Designing an antibody against a bacterial HTH-like domain-containing protein

The target is an HTH-like domain-containing protein from bacteria: MTINELGTALGNLYHNAQEGEAVAMIHLFGIKYAKEIKEGRYNKKEIAKAAKMPESYGTEISKGVKLAQYVTVKEKIR

The starting antibody Fv, with its heavy and light chains each numbered sequentially, is: VH: QVQLQETGGGLVQPGASMKLSCKASGFTYTVGSTYWVRQRPGQGLEWVAWIFLGNGNTDYNDKVKGRATITRDTSSNTAYLQMSSLTSEDTAVYYCARSDLFTAYWGQGTTVTVSS VL: DIVLTQTPLTLPVSPGQRATISCRASQSLLFDDDENLQWYQQKPGQPPKLLVYWGSVLASGVPARFSGSGSGTDFTLTIHPVEPEDFATYFCQQDAQFPFTFGGGTKLEIK

Co-folded model of the target and the binder:
């Protein structure tokens, strides 16, 4: 995937979040794309920027990536 | 079970080229990294090349940059390392490794000996 | 290039004791919120085996007697209690930036 494709995926999860779940969707993005982000060596702040979000959300992506060692995302969420 | 097998080692003359293969089995992901790492006799480990399988991005150790090419063939689940202008400094056991964020798999290595 | 310096070069210990291996980086390995340091075990005639990633997280199937700690430039691998199968050479490795580099190794020997 490209940085822009990752940004689009993040933006879709964040934009479509239910009320009060926006940050949880950033964490879910981090869990879902942990392997792509780490092995592809993408900068998480740049992913947030590509999603038209503040770079500070790179920290929330990082929390999701670290959670991937403990959890997986249900198949119906992309 | 993921298994990696390196092939293509052997005795080569200085100035020659080589092409090493790393075939993976039991691995179904299109996302991950493949590395080539070498170990000279009695010495430590030295990274040679990296390829990200998701987009084909590569990088190389400066010692081999300009004379090394890492490639992938996703249809055969195989990665390759081609190097030219070999010298005695390139004599080593060459390992391929595949990273899956939480796990790393290594082959048994293939030995390349560069001598006149 | 980031240089990784391991100490000691050789570490004699008896089974049941604690082994502590140090890795010092020439610059911080903190990149994008991760400590980009791994620990590997290598036995003669075998490829390396991943023990620890992100400085402190055990790889799948690695016994709990192994632990990684540290941050920035100073990292430690601890084995407690040392078992007979743990006598091997240990390497730290960084992937904070290209080129990826390895420490020179610490040989854990029976005392």
């Amino acid at each position: 995937m490209t940085i822009n494709e990752l940004g689009t995926a993040l933006g879709n999860l964040y934009h479509n979040a239910q009320e009060g779940e926006a940050v949880a969707m950033i964490h879910l993005f981090g869990i879902k794309y942990a392997k792509e982000i780490k092995e592809g060596r993408y900068n998480k702040k740049e992913i947030a920027k590509a999603a038209k979000m503040p770079e500070s959300y790179g920290t929330e992506i990082s929390k999701g990536v670290k959670l991937a060692q403990y959890v997986t995302v249900k198949e119906k969420i992309r | 079970q993921v298994q990696l097998q390196e092939t293509g080692g052997g005795l080569v003359q200085p100035g020659a080229s080589m092409k090493l293969s790393c075939k993976a089995s039991g691995f179904t992901y299109t996302v991950g990294s493949t590395y080539w790492v070498r170990q000279r006799p009695g010495q430590g480990l030295e990274w040679v090349a990296w390829i990200f399988l998701g987009n084909g991005n590569t990088d190389y150790n400066d010692k081999v940059k300009g004379r090394a090419t890492i490639t992938r063939d996703t249809s055969s689940n195989t990665a390759y390392l081609q190097m030219s202008s070999l010298t005695s400094e390139d004599t080593a056991v060459y390992y391929c490794a595949r990273s899956d964020l939480f796990t790393a798999y290594w082959g048994q290595g293939t030995t390349v000996t560069v001598s006149s | 290039d980031i240089v990784l310096t391991q100490t000691p070069l050789t570490l004699p210990v008896s089974p049941g004791q604690r082994a502590t291996i140090s890795c010092r980086a020439s610059q911080s390995l903190l990149f994008d919120d991760d400590e980009n340091l791994q620990w590997y075990q290598q036995k003669p005639g075998q490829p390396p085996k991943l023990l620890v990633y992100w400085g402190s997280v055990l790889a799948s199937g690695v016994p709990a007697r192994f632990s990684g700690s540290g941050s920035g430039t100073d990292f430690t691998l601890t084995i407690h209690p040392v078992e007979p199968e743990d006598f091997a050479t240990y390497f730290c490795q960084q992937d904070a930036q290209f080129p990826f580099t390895f420490g020179g190794g610490t040989k854990l020997e029976i005392k």

All structures and binding effects described here are computed predictions, and none has been measured in an experiment.

What do heavy S33N and light F31W do to the starting design, the first parent? Heavy Ser33, in CDR-H1, hydrogen bonds to the side chain and backbone of target Glu39. Light Phe31, in CDR-L1, grazes target Asn43.

Result: The variant underperforms in silico and is dropped. Heavy Asn33 keeps the hydrogen bonds and packs against target Glu39, while light Trp31 rests on target Arg41 and Asn43. These added contacts do not explain the decline.

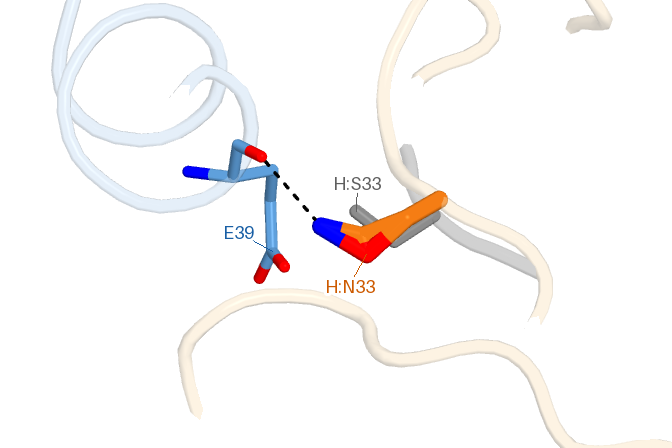
Heavy S33N beside target Glu39, with the old side chain in gray, the new one in orange and the target in blue. Here and below, any dashes link polar atoms that lie close in one sampled model; only those that persist from model to model count as bonds in the text.

How do heavy S33K, heavy N55F and light F100E fare together? Heavy Ser33 hydrogen bonds to target Glu39, heavy Asn55 in CDR-H2 to target Tyr42, and light Phe100 in CDR-L3 lies against target Arg41.

Result: This is a far poorer predicted binder, so the parent stays. The variant cannot be placed reliably on the target. Its new charges look complementary on paper, but they may not make up for lost hydrogen bonds and packing.

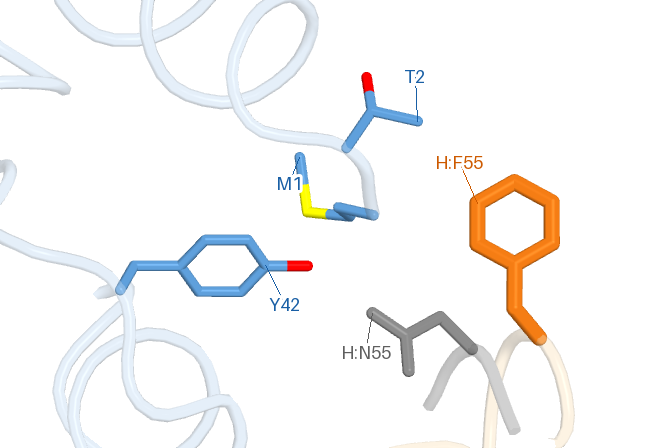
Heavy N55F, overlaid on the parent's pose, near target Met1, Thr2 and Tyr42.

What about heavy F102T with light D34E and D95Y? Heavy Phe102, in CDR-H3, contacts target Lys35, Ala68 and Gln69. Light Asp34 forms salt bridges with target Lys38, Lys44 and Lys66, and the backbone of light Asp95 hydrogen bonds to target Arg41.

Result: The combination underperforms in silico and is discarded. Heavy Thr102 reaches only target Gln69 and light Glu34 only target Lys44, while light Tyr95 keeps the backbone bond. Reduced packing and a thinner salt-bridge network are both plausible causes.

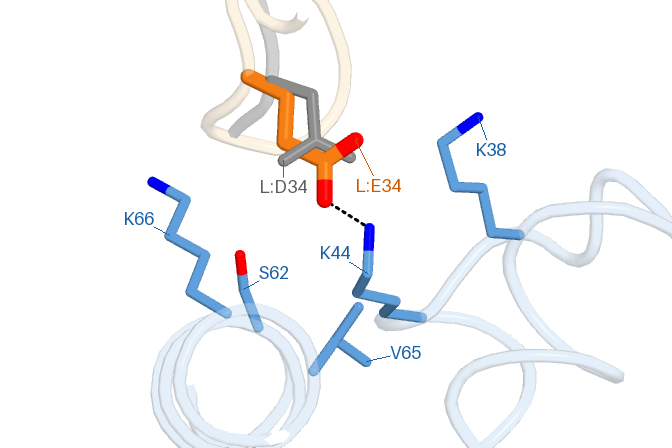
Light D34E among target Lys38, Lys44 and Lys66.

What follows from heavy V31I and G32A, neighbours in CDR-H1? Heavy Val31 leans on target Lys35, and heavy Gly32 just reaches target Glu39.

Result: The pair outperforms the parent in silico and is carried forward. Heavy Ile31 spans target Lys35 and Glu36. Heavy Ala32 remains peripheral, but heavy Ser33 now packs against target Glu39. The extra bulk probably fits the loop more snugly to this helix, though neither substitution is tested alone.

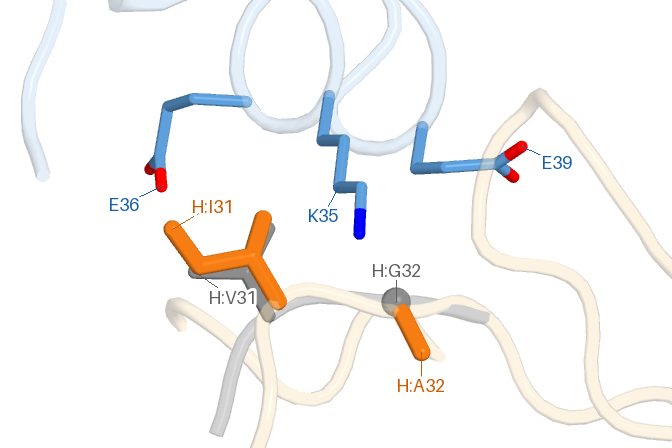
Heavy V31I and G32A beside target Lys35, Glu36 and Glu39.

How does this parent respond to heavy Y35R, F52G and F102Y? Heavy Tyr35 brushes target Glu39. Heavy Phe52, in CDR-H2, covers target Glu36, Glu39 and Gly40, and heavy Phe102 meets target Lys35, Ala68 and Gln69.

Result: The variant underperforms badly in silico and is set aside, with no dependable pose to inspect. Glycine removes a whole ring from against the target helix, a likely cost, but the other substitutions may contribute.

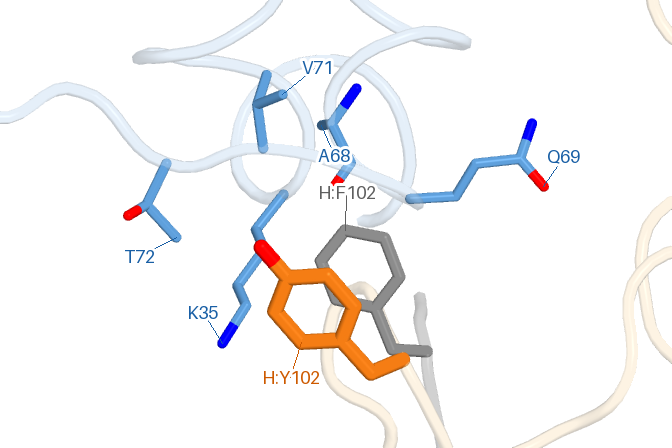
Heavy F102Y, overlaid on the parent's pose, near target Lys35, Ala68 and Gln69.

What happens with heavy F52Y, heavy D100E and light D32N? Heavy Phe52 covers target Glu36, Glu39 and Gly40, and heavy Asp100 in CDR-H3 forms a salt bridge with target Lys35. Light Asp32 contacts target Asn43 and holds target Lys44 through hydrogen bonds and a salt bridge.

Result: Predicted binding is about the same, and the parent stays. Heavy Tyr52 loses target Glu36 and the salt bridges disappear, while light Asn32 adds a hydrogen bond to the backbone of target Tyr42. Gains and losses may cancel.

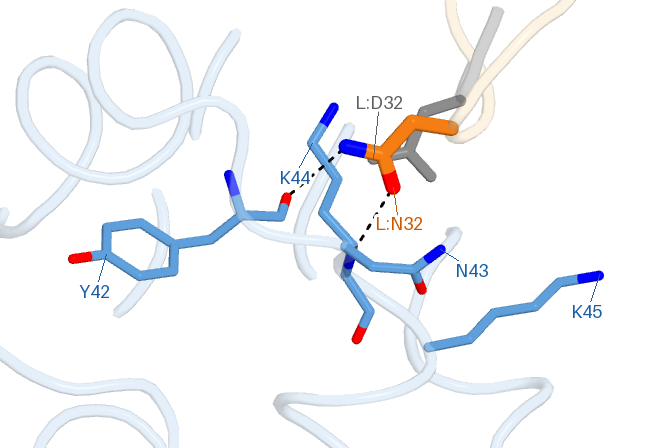
Light D32N beside target Tyr42, Asn43 and Lys44.

What comes of light F31Y, D33S, F98L and F100R? Light Phe31 grazes target Asn43, light Asp33 hydrogen bonds to target Ser62 and Lys66, and light Phe98 and Phe100 lie against target Arg41.

Result: A much poorer predicted binder emerges and is dropped. Its placement is too uncertain to read contacts from. Aromatic rings suit arginine's flat, charged group, so removing them and putting a positive charge near target Arg41 could be responsible.

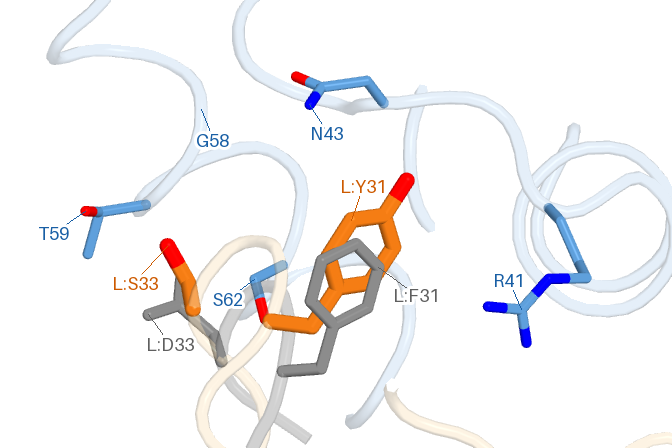
Light D33S and F31Y near target Arg41, Asn43 and Ser62.

How do heavy L101Y and light D33P compare with the parent? Heavy Leu101, in CDR-H3, sits against target Ala34 and Lys38, with its backbone bonded to target Glu39. Light Asp33 hydrogen bonds to target Ser62 and Lys66.

Result: They underperform in silico and are not kept. Heavy Tyr101 extends its reach to target Val65, Lys66, Ala68 and Gln69. However, the hydrogen bonds at light position 33 vanish, and neighbouring light Asp32 loses much of its contact with target Lys44. Proline has no backbone NH and restricts loop shape, which may outweigh the added contacts.

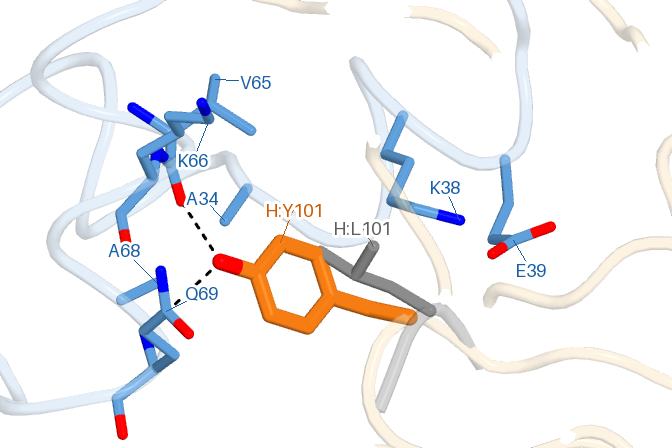
Heavy L101Y among target Ala34, Lys38, Val65 and Ala68.

What is the effect of heavy F52Y with light V57N? Heavy Phe52 covers target Glu36, Glu39 and Gly40, while light Val57, in CDR-L2, rests on target Gln69.

Result: The variant is a poorer predicted binder, and the parent remains. Heavy Tyr52 again loses target Glu36, and light Asn57 makes no lasting contact. Heavy Asp100 and Phe102 also stop packing against target Lys35, so the cost may be spread over several sites.

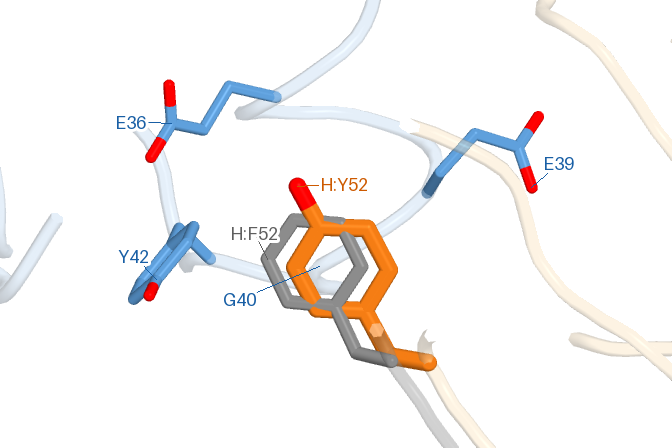
Heavy F52Y beside target Glu36, Glu39 and Gly40.

Where do heavy D100E, light Y53F and light F100L lead? Heavy Asp100 pairs with target Lys35, the framework residue light Tyr53 brushes target Gln69, and light Phe100 lies against target Arg41.

Result: The variant roughly matches the parent in silico and is not adopted. Heavy Glu100 loses the salt bridge, light Phe53 has no stable contact, and light Leu100 only skims target Arg41. The contacts do not show why these losses are tolerated.

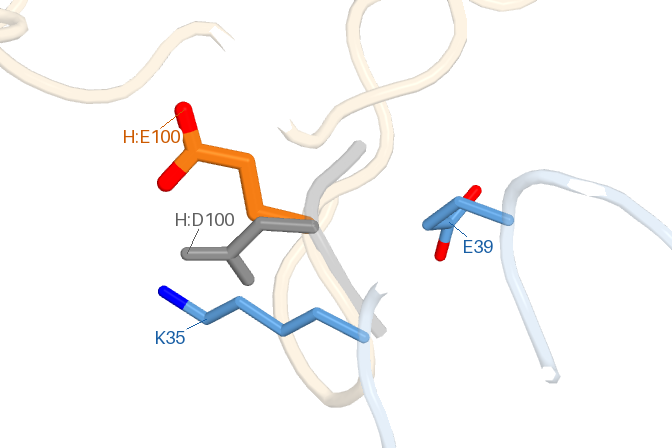
Heavy D100E near target Lys35 and Glu39.

What do light F31Y, D32N and G55A change? Light Phe31 grazes target Asn43, light Asp32 contacts target Asn43 and pairs with target Lys44, and light Gly55 in CDR-L2 has no regular partner.

Result: This better predicted binder becomes the parent. Light Asn32 gives up the salt bridge but hydrogen bonds to the backbone of target Tyr42 and Lys44. Light Tyr31 stays peripheral, and light Ala55 gains no contact. An amide can both donate and accept hydrogen bonds, which probably suits this target loop. Still, light D32N also appears in an earlier neutral trial, so it cannot take sole credit.

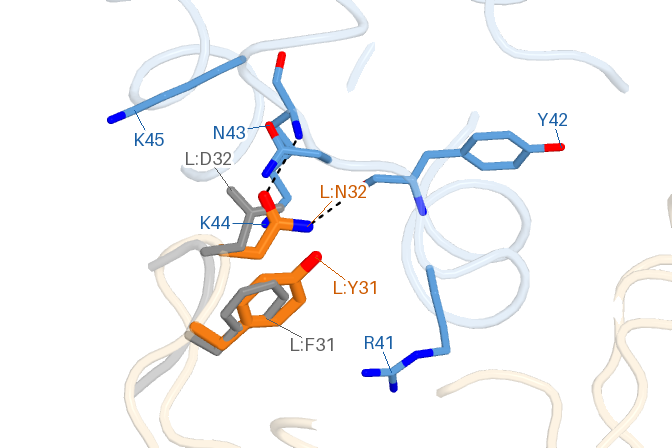
Light D32N and F31Y beside target Arg41, Tyr42, Asn43 and Lys44.

How do light D33G and V57N fare? Light Asp33 hydrogen bonds to target Ser62 and Lys66, and light Val57 rests on target Gln69.

Result: In silico the pair underperforms, leaving the parent in place. Both new residues only brush those partners, and light Trp54 stops packing against target Val65. The likely cause is a looser fit along this helix, perhaps compounded by glycine's flexibility.

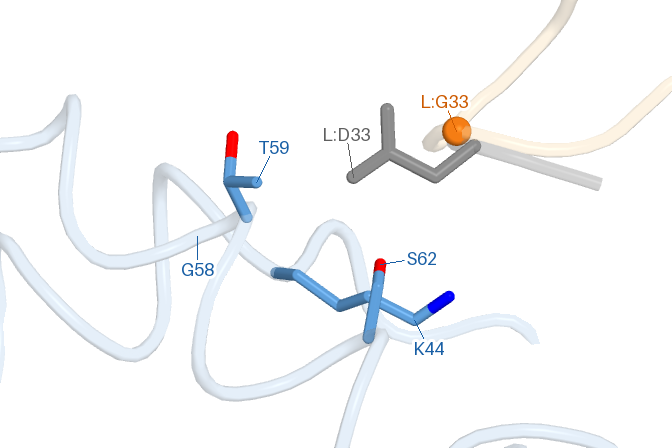
Light D33G near target Lys44, Thr59 and Ser62.

What about heavy Y35D with light W54N? Heavy Tyr35 just reaches target Glu39, and light Trp54, in CDR-L2, spreads over target Lys38, Val65, Lys66 and Gln69.

Result: The design is a poorer predicted binder and is discarded. Neither new residue holds a contact, and heavy Ser33 and Leu101 lose hydrogen bonding to target Glu39. Removing the broad indole ring probably hurts, as may placing an acid near that glutamate.

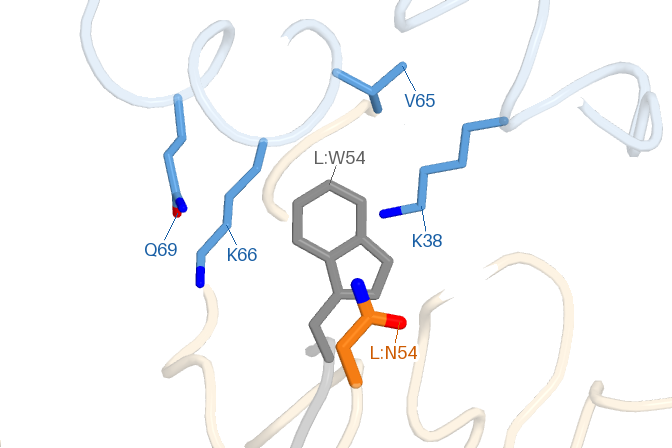
Light W54N among target Lys38, Val65, Lys66 and Gln69.

What happens with light N36A and Y53R? Both sites make only glancing contact in the parent, light Asn36 with target Lys38 and light Tyr53 with target Gln69.

Result: The variant underperforms in silico and is dropped. Light Arg53 forms a salt bridge with target Glu39, but light Ala36 has no steady partner, and light Trp54 loses target Val65 and Lys66. The new charge pair may come at the expense of neighbouring packing.

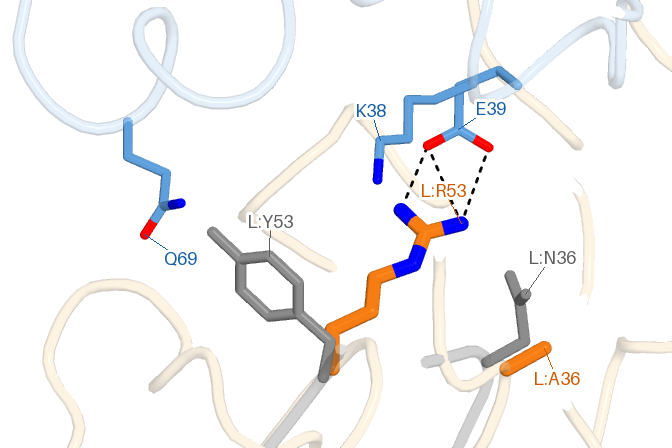
Light Y53R and N36A near target Lys38, Glu39 and Gln69.

How do heavy F52Y, heavy D100E and light V57N behave together? Heavy Phe52 covers target Glu36, Glu39 and Gly40, heavy Asp100 pairs with target Lys35, and light Val57 meets target Gln69.

Result: They are about level with the parent in silico and are not kept. Each site loses contact, while heavy Leu101 and light Tyr53 gain hydrogen bonds to target Lys38 and Gln69, respectively. Heavy D100E might offset the other two substitutions, which underperform as a pair, but that trial has a different parent.

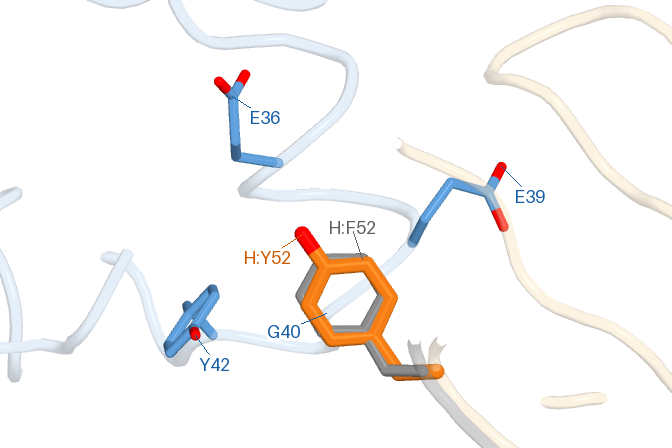
Heavy F52Y with target Glu36, Glu39, Gly40 and Tyr42.

What comes of heavy S33H, G54L, L101N and F102L? Heavy Ser33 hydrogen bonds to target Glu39, and heavy Gly54 skims target Met1. Heavy Leu101 and Phe102 together cover target Ala34, Lys35, Lys38, Ala68 and Gln69.

Result: The variant underperforms by a wide margin in silico, and the parent stands. No trustworthy pose emerges. Crowding at the small residues and lost hydrophobic surface in CDR-H3 are both possible explanations.

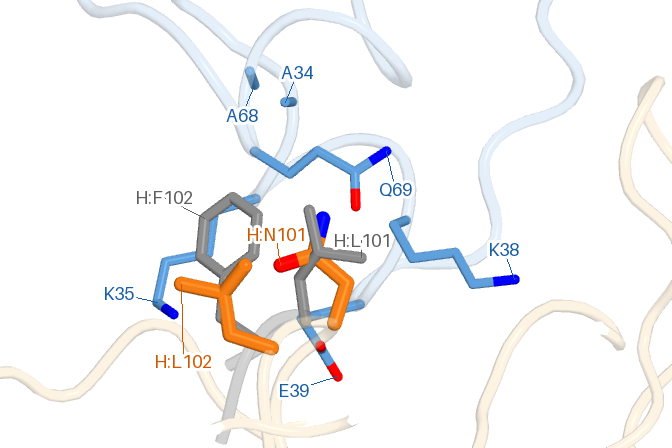
Heavy L101N and F102L near target Ala34, Lys35, Lys38, Ala68 and Gln69.

What do heavy L101S and light W54H do? Heavy Leu101 sits against target Ala34, Lys35 and Lys38, and light Trp54 against target Lys38, Val65, Lys66 and Gln69.

Result: They make a far poorer predicted binder, which is discarded. Heavy Ser101 keeps its backbone bond to target Glu39 but packs only against target Lys35, and light His54 only against target Lys38. Smaller, more polar side chains probably leave this patch poorly covered, including the long hydrocarbon stems of its lysines.

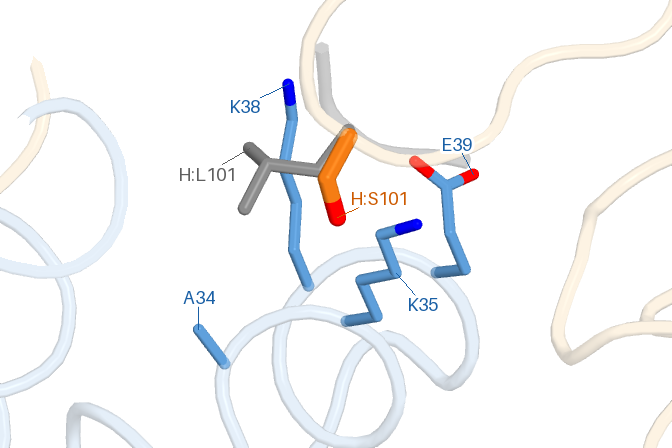
Heavy L101S beside target Ala34, Lys35, Lys38 and Glu39.

How do heavy Y29S, L53S and D100E fare with light L30F? Heavy Asp100 pairs with target Lys35. Heavy Tyr29 in CDR-H1, heavy Leu53 in CDR-H2 and light Leu30 in CDR-L1 have no lasting target contact.

Result: The variant outperforms the parent in silico and replaces it. Heavy Ser29 hydrogen bonds to target Lys35, and heavy Glu100 keeps the salt bridge this time. Heavy Ser53 and light Phe30 stay off the target, but heavy Gly54 gains a backbone hydrogen bond with target Met1. These polar contacts may explain the gain, although no substitution is isolated.

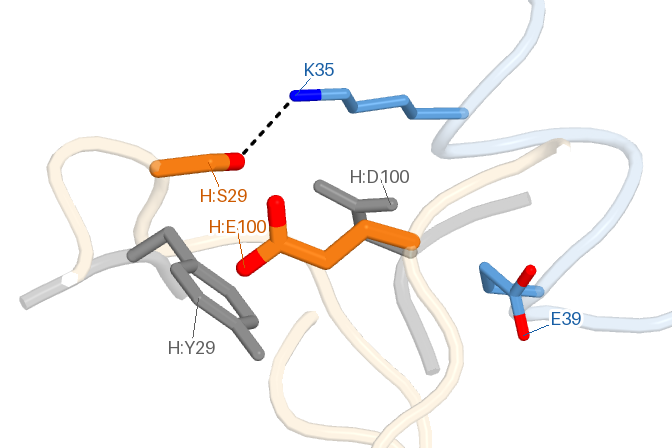
Heavy D100E and Y29S near target Lys35 and Glu39.

The best design overall carries heavy Y29S, V31I, G32A, L53S and D100E with light L30F, F31Y, D32N and G55A. It is a far better predicted binder than the start, with a confidently modelled interface. Its sequence is: VH: QVQLQETGGGLVQPGASMKLSCKASGFTSTIASTYWVRQRPGQGLEWVAWIFSGNGNTDYNDKVKGRATITRDTSSNTAYLQMSSLTSEDTAVYYCARSELFTAYWGQGTTVTVSS VL: DIVLTQTPLTLPVSPGQRATISCRASQSLFYNDDENLQWYQQKPGQPPKLLVYWASVLASGVPARFSGSGSGTDFTLTIHPVEPEDFATYFCQQDAQFPFTFGGGTKLEIK

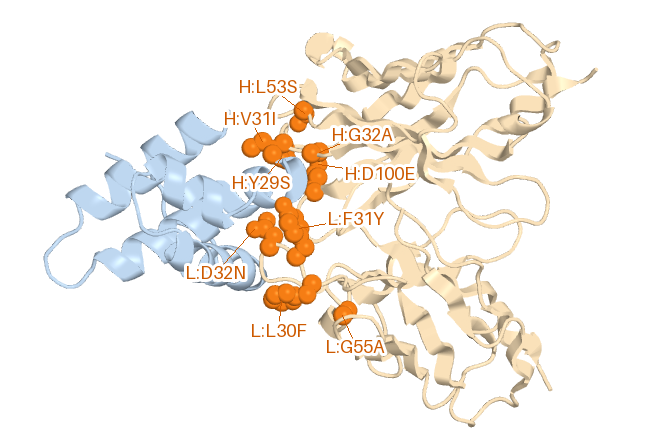
The final complex, with the target in pale blue, the binder in pale orange and side chains that differ from the start as orange spheres.

Against this target, the predictions favor hydrophobic and aromatic cover on the helices. Heavy Ile31 and Phe52 lie along target Lys35 to Gly40, while heavy Leu101, heavy Phe102 and light Trp54 cover the patch around target Ala34, Lys38, Val65 and Ala68. Target Arg41, in a loop, is met by the rings of heavy Trp50 and light Phe98 and Phe100, although leucine is tolerated at light position 100 in one combination.

Around this packing, they favor well-placed polar groups: small hydroxyls at heavy Ser33 and Ser99 for target Glu39, heavy Ser29 and an acid at heavy position 100 for target Lys35, an amide at light Asn32 for the target loop's backbone, and light Asp33 and Asp34 for target Ser62, Lys44 and Lys66.

They disfavor shrinking the central hydrophobic residues, enlarging heavy Ser33, replacing light Asp33, or putting either charge at light position 100. Because every trial combines substitutions, these preferences are inferences, and a new contact is best judged alongside whatever its neighbours lose.